The surface that the binder covers on the target, a DUF493 domain-containing protein from the Bacteroidota/Chlorobiota group, mixes two characters: greasy patches formed by aliphatic and aromatic side chains, and a generous scatter of positively charged lysines around them. The binder is a nanobody, a single antibody domain that reaches its target mainly through three loops, CDR1, CDR2 and CDR3. Every structure and every binding result described here is computed by a model; none has been measured in a laboratory. Residues are numbered sequentially along each chain as shown, not by an antibody scheme.

Target sequence: MKLKGKIKSNGIGKQAKDFNKEQVNYPITFNFKAMMDAHIDDDENKQSLAEAFNKFDIKHSYTDKKISSKGTYVSFTYKITIVSKQIMNEFYAHLKTVNGLKFAL

Starting binder sequence: QVQLQESGGGLVQAGGSLKLSCTASGLTSIGYEVGWFRQIARKKREFVASIVGPFGWTNYLDSVKGRFIISRDDAKNTLYLQMNSLKPEDTAVYYCAALADLSEDFDAGNVDYWGQGTQVTVSS

Predicted structure:
Amino acid sequence: MKLKGKIKSNGIGKQAKDFNKEQVNYPITFNFKAMMDAHIDDDENKQSLAEAFNKFDIKHSYTDKKISSKGTYVSFTYKITIVSKQIMNEFYAHLKTVNGLKFAL
Amino acid sequence: QVQLQESGGGLVQAGGSLKLSCTASGLTSIGYEVGWFRQIARKKREFVASIVGPFGWTNYLDSVKGRFIISRDDAKNTLYLQMNSLKPEDTAVYYCAALADLSEDFDAGNVDYWGQGTQVTVSS
Repeated sequence: MKLKGKIKSNGIGKQAKDFNKEQVNYPITFNFKAMMDAHIDDDENKQSLAEAFNKFDIKHSYTDKKISSKGTYVSFTYKITIVSKQIMNEFYAHLKTVNGLKFAL
Repeated sequence: QVQLQESGGGLVQAGGSLKLSCTASGLTSIGYEVGWFRQIARKKREFVASIVGPFGWTNYLDSVKGRFIISRDDAKNTLYLQMNSLKPEDTAVYYCAALADLSEDFDAGNVDYWGQGTQVTVSS
């Protein structure tokens, strides 16, 4: 159960609010996370993500991975820079076509 | 204090529709994976549908795909489940759920916050 006065949270809510604001300042650098099918080899999953980044000329740096407790999914974290709202929208729409990608943040 | 409050349950004939709502307070739902589980009599809670991230990624239990539609109204901090073509086997208590750790599977054992549940009864 939860400690008194403390709420389990992550930074995604704040990041999501920033993306939705009309006044987002581009270029924006943030921690991108992709939840990928762990059945697919890590190198293959990372290659799929790299191809997506490169398609939009997105500057990226791999930082970390984390495997889900059941081993079904693996999250890959990159520090990425997106230079415009148009690229943000097109990139995330493209991500829905990436093989093995469950979702991206 | 975090609360998830479901509404919209009830009795419906097979083939009918219901729309469930879940209003969150004490958390901003867009920052969580949020969704619905259901509990059919003495069985474990079963995943039904989820939505995650600012770009609205959804996932569904195979048996409800094409019949149920999850959605989220971020301004109202409210989650919806449109349930169409209902079958007697959809009869269950439906629970709203939220998970903060987005690196984990959206499983009942990982869920951080639960609603109190709303009964859906589908008669033949």

On the target, the greasy part includes I12, F19, M88, Y92, L95, F103 and L105, while K8, K17, K33, K66, K70, K96 and K102 supply positive charge. In the starting model, the binder's CDR2 lies over the greasy part: V52 packs on F103, F55 on M88 and Y92, and W57 on the stretch from L95 to F103. CDR3 mostly faces lysines and polar groups. There D101 pairs with K66, D107 with K70 and D112 with K8, while L102 packs on I12 and L105. CDR1 adds smaller contacts near K8, A16 and K17. This starting design is the first template, and each mutant below is compared with the template of its moment.

The first mutant carries W57F in CDR2. In the template, W57 packs on the target's L95, K96, L101, K102 and F103, and its side chain hydrogen-bonds to the backbone of A104. The mutant is superior by the score and becomes the new template. F57 gives up the hydrogen bond but still packs on L95, K96, L101 and F103, and adds Y92 and A104. A likely reason is that the smaller, wholly nonpolar ring suits this greasy pocket better.

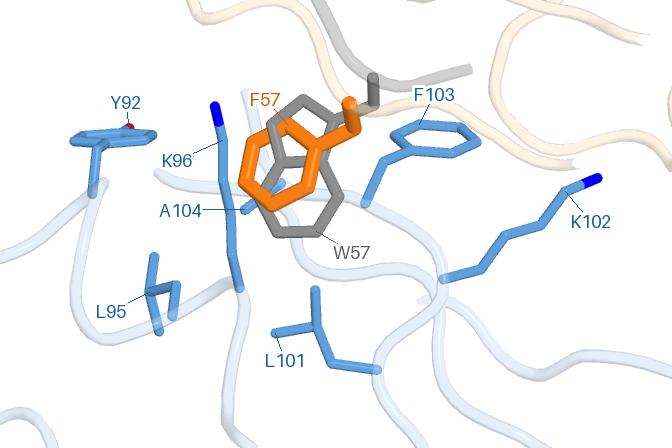
Close-up of W57F, with the old side chain in gray, the new one in orange and the target's Y92, L95, K96, L101, K102, F103 and A104 in blue. In every panel, a dashed line is a polar contact in that particular model; a bond that most other predictions lack is treated as absent in the text.

The next substitution is G53P, also in CDR2. G53 makes only a glancing contact with the target's L105. Predicted affinity falls sharply, and the template stays. The model no longer settles on a dependable placement for the mutant, so there are no new contacts to read. Proline is far more rigid than glycine, which may prevent the loop from taking the shape it needs.

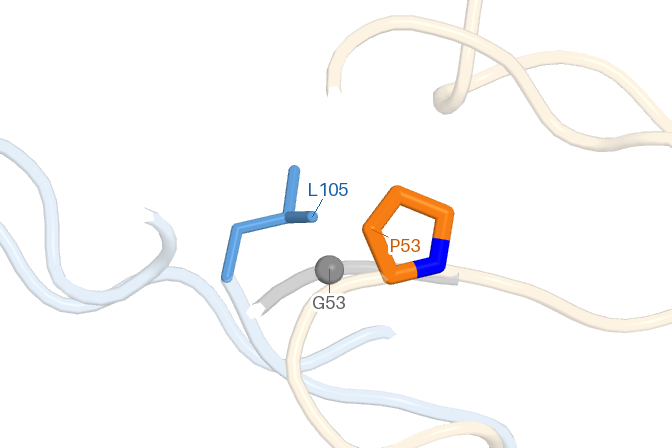
Close-up of G53P beside the target's L105.

Two CDR3 substitutions come together in the next mutant, S103Q and F106Q. S103 packs on the target's K66, while F106 has no lasting contact with the target. The mutant is strongly disfavored by the calculation, and the template is kept. No reliable pose emerges. Glutamine is bulkier than serine and, unlike phenylalanine, polar, so either change could be to blame; this mutant cannot say which.

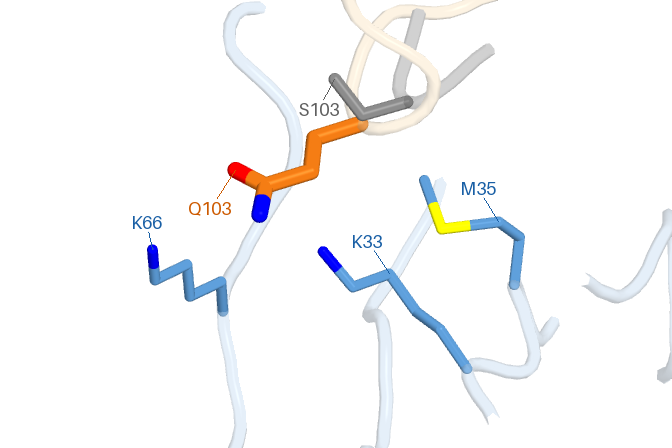
Close-up of S103Q near the target's K33, M35 and K66.

Position 57 returns with F57V. The template's F57 packs on the target's Y92, L95, K96, L101, F103 and A104. Predicted binding is much weaker, and F57 stays in the template. The model cannot place this mutant with any confidence. Valine is greasy too, but it is small and has no ring, so it probably fills too little of the pocket.

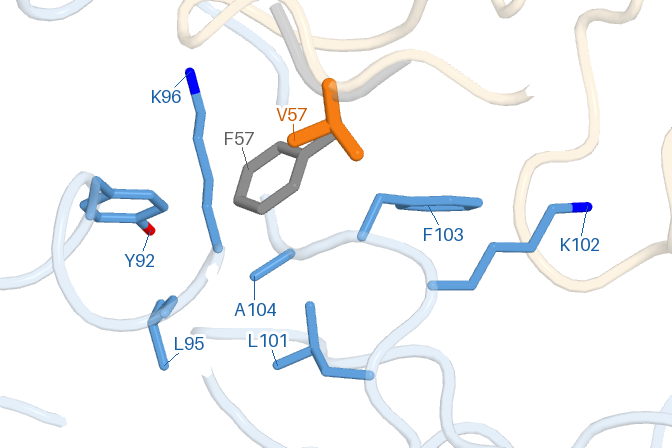
Close-up of F57V, laid onto the earlier design's pose, with the target's Y92, L95, K96, L101, K102, F103 and A104.

D107N changes a CDR3 residue that forms a salt bridge with the target's K70. By the score the mutant is far inferior, so the template does not change. Its predicted placement is too uncertain to list contacts. Asparagine is close to aspartate in size but carries no charge, and the likely cost is the lost attraction to the lysine.

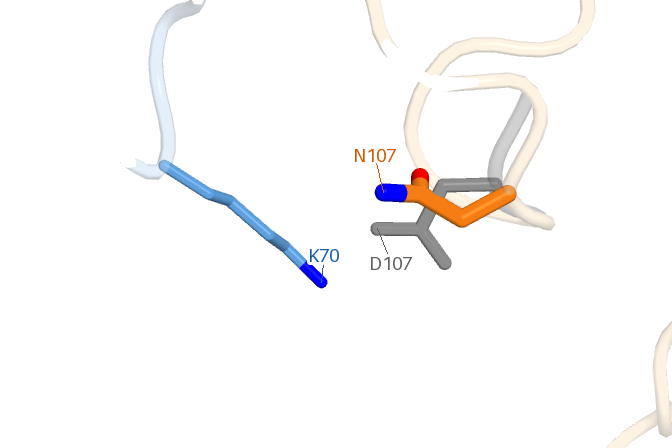
Close-up of D107N, laid onto the earlier design's pose, with the target's K70.

In CDR2, F55G replaces a ring that packs on the target's F19, M88 and Y92; the backbone of F55 also hydrogen-bonds to K96. The modelled interface deteriorates badly, and the template stands. The model gives no trustworthy arrangement for the mutant. Glycine has no side chain to cover the three greasy target residues, which is probably the main loss.

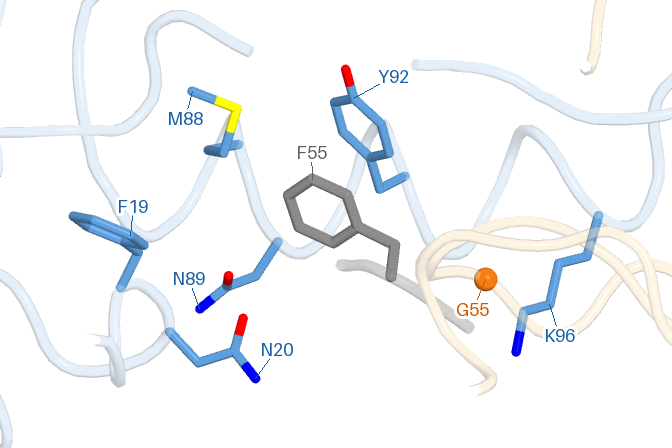
Close-up of F55G, with the target's F19, N20, M88, N89, Y92 and K96.

V52W enlarges another CDR2 residue. V52 packs on the target's F103. The calculation disfavors this mutant heavily, and V52 remains. Once again, no pose can be relied on. Tryptophan is greasy enough for such a neighbor but much larger than valine, so crowding is a reasonable suspicion.

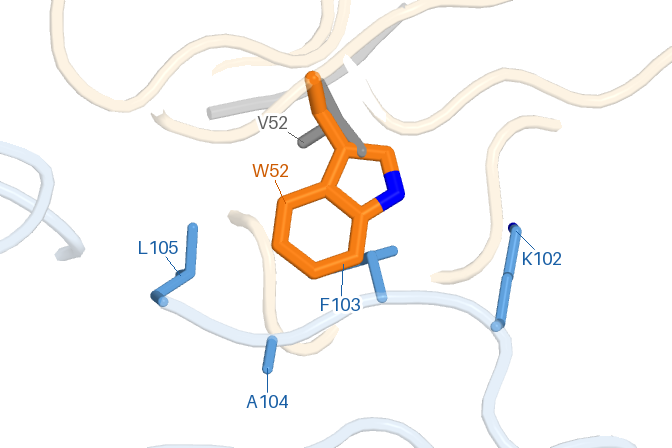
Close-up of V52W, laid onto the earlier design's pose, with the target's K102, F103, A104 and L105.

F57I places another aliphatic side chain at position 57, where F57 packs on the target's Y92, L95, K96, L101, F103 and A104. Predicted affinity drops a long way, and the template is unchanged. The mutant's placement is not confidently predicted. Isoleucine is larger than valine but equally lacks a ring, so the two results together suggest that this pocket asks for an aromatic side chain and not merely a greasy one.

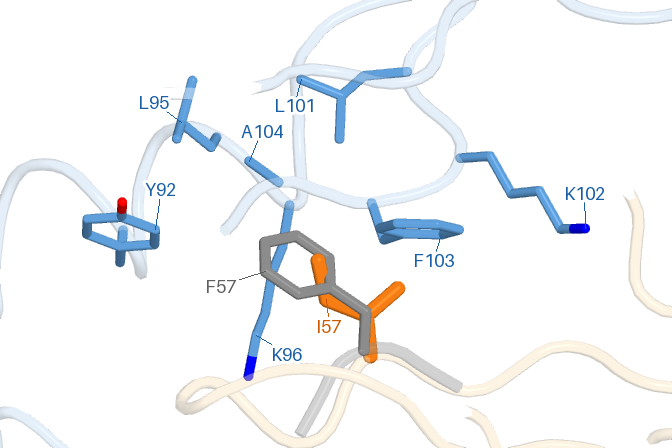
Close-up of F57I, laid onto the earlier design's pose, with the target's Y92, L95, K96, L101, K102, F103 and A104.

F106E is a single substitution in CDR3, at a residue with no steady contact with the target. The mutant is far inferior by the score, and F106 stays. The model finds no convincing pose. Since F106 hardly meets the target, the contacts do not explain the loss; one possibility is that this greasy ring helps to hold the binder's own loop in shape, a role a charged side chain would fill poorly.

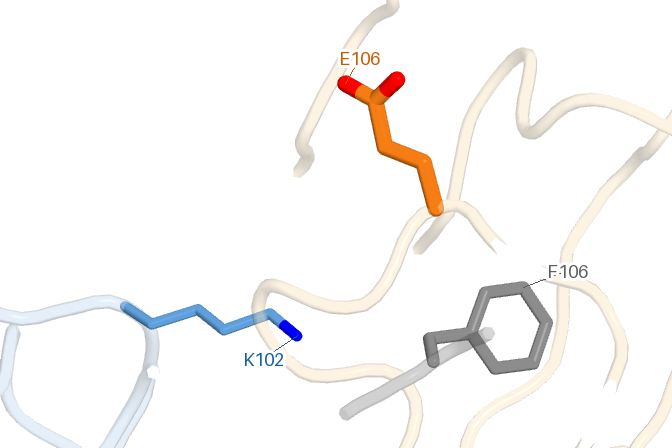
Close-up of F106E, laid onto the earlier design's pose, with the target's K102.

V52G takes position 52 in the opposite direction from tryptophan, removing the side chain that packs on the target's F103. Predicted binding is much weaker, and the template holds. No firm placement results. Glycine offers nothing to pack on F103 and also makes the loop more flexible. With both the larger and the smaller residue losing, a medium-sized greasy side chain appears to fit here.

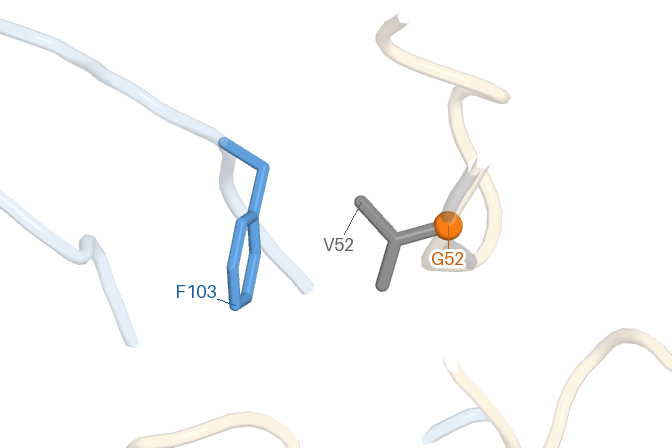
Close-up of V52G, laid onto the earlier design's pose, with the target's F103.

G56D adds a charged side chain to CDR2, where G56 only just reaches the target's K96. The calculation strongly favors this mutant, which becomes the new template. D56 still makes only a slight contact with K96, so the listed contacts do not account for the size of the gain. Having a negative charge near a positive lysine may help, even without a settled salt bridge.

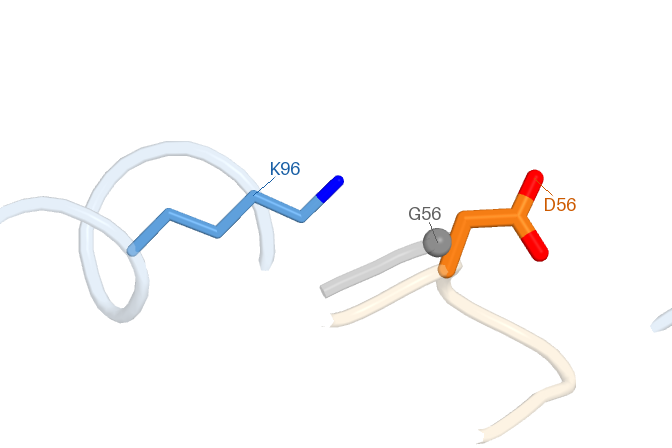
Close-up of G56D beside the target's K96.

S103D returns to the CDR3 serine that packs on the target's K66. Predicted affinity is practically level with the template, which therefore stays as it is. Yet the contacts change considerably: D103 forms salt bridges with K33 and K66, still packs on K66 and hydrogen-bonds to S75. Elsewhere, the binder's D112 loses its salt bridge with K8. The new attraction may be offset by that loss, which would fit an even result.

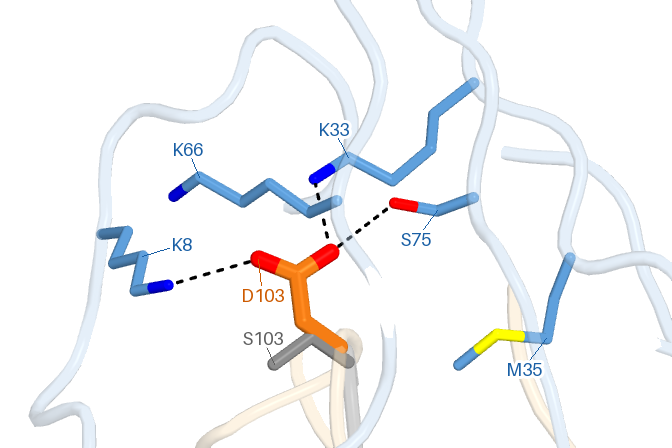
Close-up of S103D, with the target's K8, K33, M35, K66 and S75.

The following mutant combines F57W in CDR2 with L102E in CDR3. F57 packs on the target's Y92, L95, K96, L101, F103 and A104; L102 packs on I12, F103 and L105. The modelled interface deteriorates greatly, and the template is retained. W57 regains its hydrogen bond to the backbone of A104 but no longer packs on Y92. E102 gains a salt bridge with K33 but gives up I12 and F103, and the binder's E33 loses its salt bridge with K102. Tryptophan already trailed phenylalanine at 57, though less severely, so placing a charge among greasy target residues probably adds to the damage; the pair does not prove it.

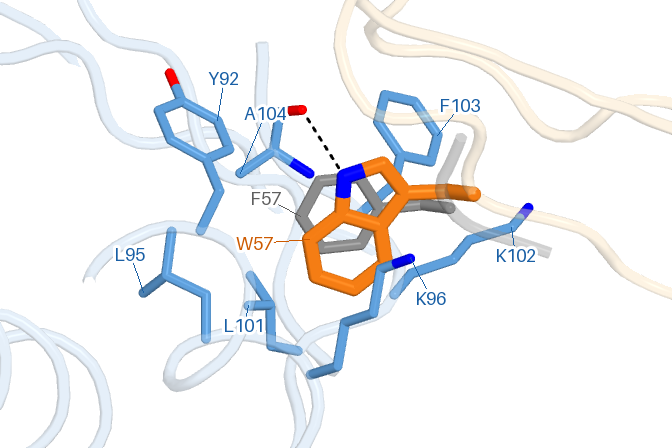
Close-up of F57W, with the target's Y92, L95, K96, L101, K102, F103 and A104.

Y113M alters the far end of CDR3, where the side chain of Y113 hydrogen-bonds to the backbone of the target's K8. The mutant is far inferior by the score, and Y113 is kept. M113 merely grazes L3, the whole pose shifts, and both the packing of F55 on M88 and the salt bridge between D112 and K8 disappear. Methionine lacks tyrosine's hydroxyl group, so the loss of that hydrogen bond is a likely contributor.

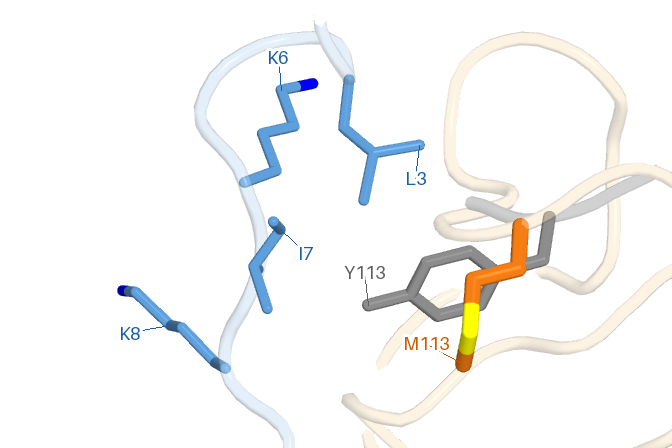
Close-up of Y113M, with the target's L3, K6, I7 and K8.

Y113L tests the same position with another greasy side chain, again in place of the hydrogen bond to the backbone of K8. Predicted affinity falls heavily, leaving the template in place. This time the model offers no pose worth interpreting. Leucine has neither a hydroxyl group nor a ring, and, like methionine, it cannot stand in for tyrosine here.

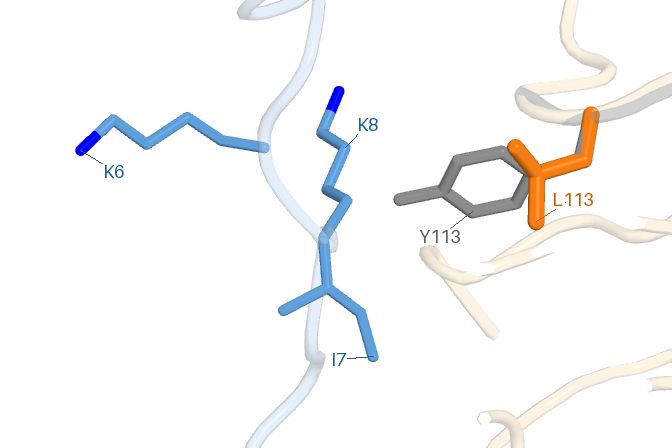
Close-up of Y113L, laid onto the earlier design's pose, with the target's K6, I7 and K8.

N110Q lengthens a CDR3 side chain that has no steady contact with the target. The calculation disfavors the mutant by a wide margin, so N110 stays. The predicted placement is unreliable. The two residues share the same chemistry and differ only in length, and the contacts do not show why that matters so much.

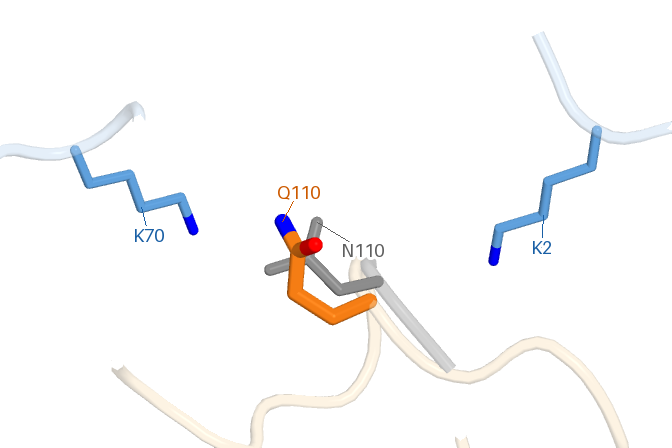
Close-up of N110Q, laid onto the earlier design's pose, with the target's K2 and K70.

T28Y puts a large aromatic residue in CDR1, where T28 packs on the target's K17. Predicted binding is weaker, though not drastically, and the template does not move. Y28 still packs on K17, but the salt bridge between the binder's D112 and K8 is gone. That loss may contribute, but it is not a full explanation, because S103D lost the same bridge and still held level.

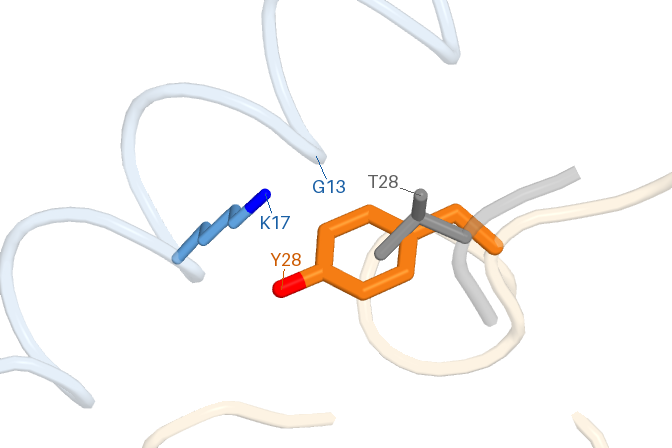
Close-up of T28Y, with the target's G13 and K17.

F55Y and D105P arrive together, one in CDR2 and one in CDR3. F55 packs on the target's F19, M88 and Y92, with its backbone hydrogen-bonded to K96; D105 packs on K70 and Y73 and hydrogen-bonds to T72. The mutant is far inferior by the score, and the template survives. Y55 keeps Y92 and the backbone bond but loses F19 and M88, while P105 packs on T72 and Y73 without the hydrogen bond. The pose shifts, and the salt bridge between E33 and K102 is lost. Tyrosine's polar hydroxyl may suit the greasy patch poorly, and proline cannot replace aspartate's charge, but the two effects are not separated.

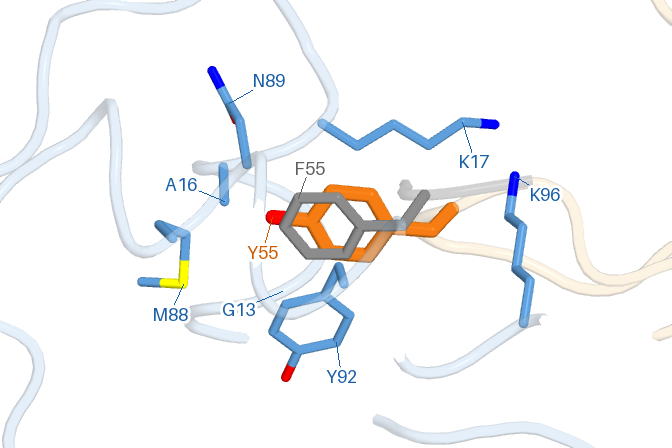
Close-up of F55Y, with the target's G13, A16, K17, M88, N89, Y92 and K96.

S29F in CDR1 is paired with S103D in CDR3. S29 has no steady contact with the target, and S103 packs on K66. The modelled interface improves, and this mutant becomes the new template. F29 still has no lasting contact, while D103 again forms salt bridges with K33 and K66 and hydrogen-bonds to S75. D105 gives up its packing on Y73 but gains hydrogen bonds to S68 and, through its side chain, to the backbone of K70. Since S103D alone was level, S29F seems to matter, alone or in combination, but the contacts do not show how.

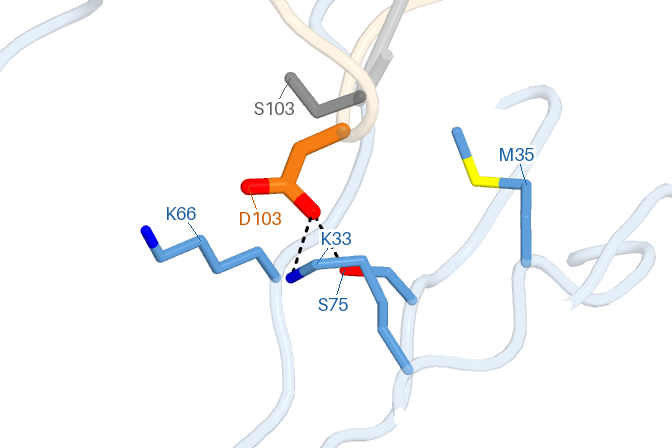
Close-up of S103D, with the target's K33, M35, K66 and S75.

The best design overall is this double mutant, which carries S29F, G56D, W57F and S103D relative to the start. Its predicted affinity is far higher than that of the starting design, and the model is confident in its interface.

Final binder sequence: QVQLQESGGGLVQAGGSLKLSCTASGLTFIGYEVGWFRQIARKKREFVASIVGPFDFTNYLDSVKGRFIISRDDAKNTLYLQMNSLKPEDTAVYYCAALADLDEDFDAGNVDYWGQGTQVTVSS

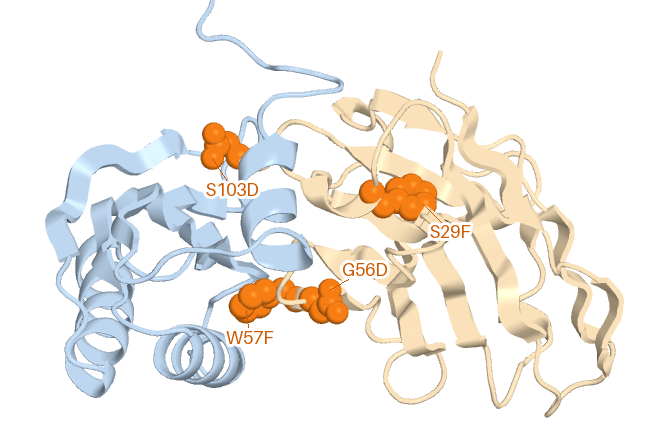
The whole final complex, with the target in pale blue, the binder in pale orange and the side chains that differ from the start as orange spheres.

What this target wants from a binder, as far as the predictions show, is a greasy CDR2 and a negatively charged CDR3. Position 57 calls for an aromatic ring against Y92, L95, L101 and F103: phenylalanine is favored over tryptophan, and both valine and isoleucine fail badly. Position 55 favors phenylalanine over F19, M88 and Y92; glycine is strongly disfavored, while tyrosine was seen only alongside another change. Position 52 favors valine against F103, with tryptophan too large and glycine too small. Between them, G53 is best left alone rather than replaced by proline, and aspartate at 56, near K96, is strongly favored.

In CDR3, the predictions favor keeping the negative charge of D107 opposite K70. Aspartate at 103 reaches K33 and K66, but it helped only in company with S29F, so a new salt bridge is no guarantee of a gain. Y113 should keep its hydrogen bond to the backbone of K8, which methionine and leucine cannot make. L102 probably needs to stay greasy beside I12, F103 and L105, though its one replacement came with a second change. In CDR1, threonine at 28 is favored over tyrosine.

The residues to treat with most caution are those that seem idle. F106 and N110 have no steady contact with the target, yet glutamate at 106 and glutamine at 110 are both heavily disfavored. A residue that does not touch the target can still matter to the prediction, and a count of contacts alone would miss it.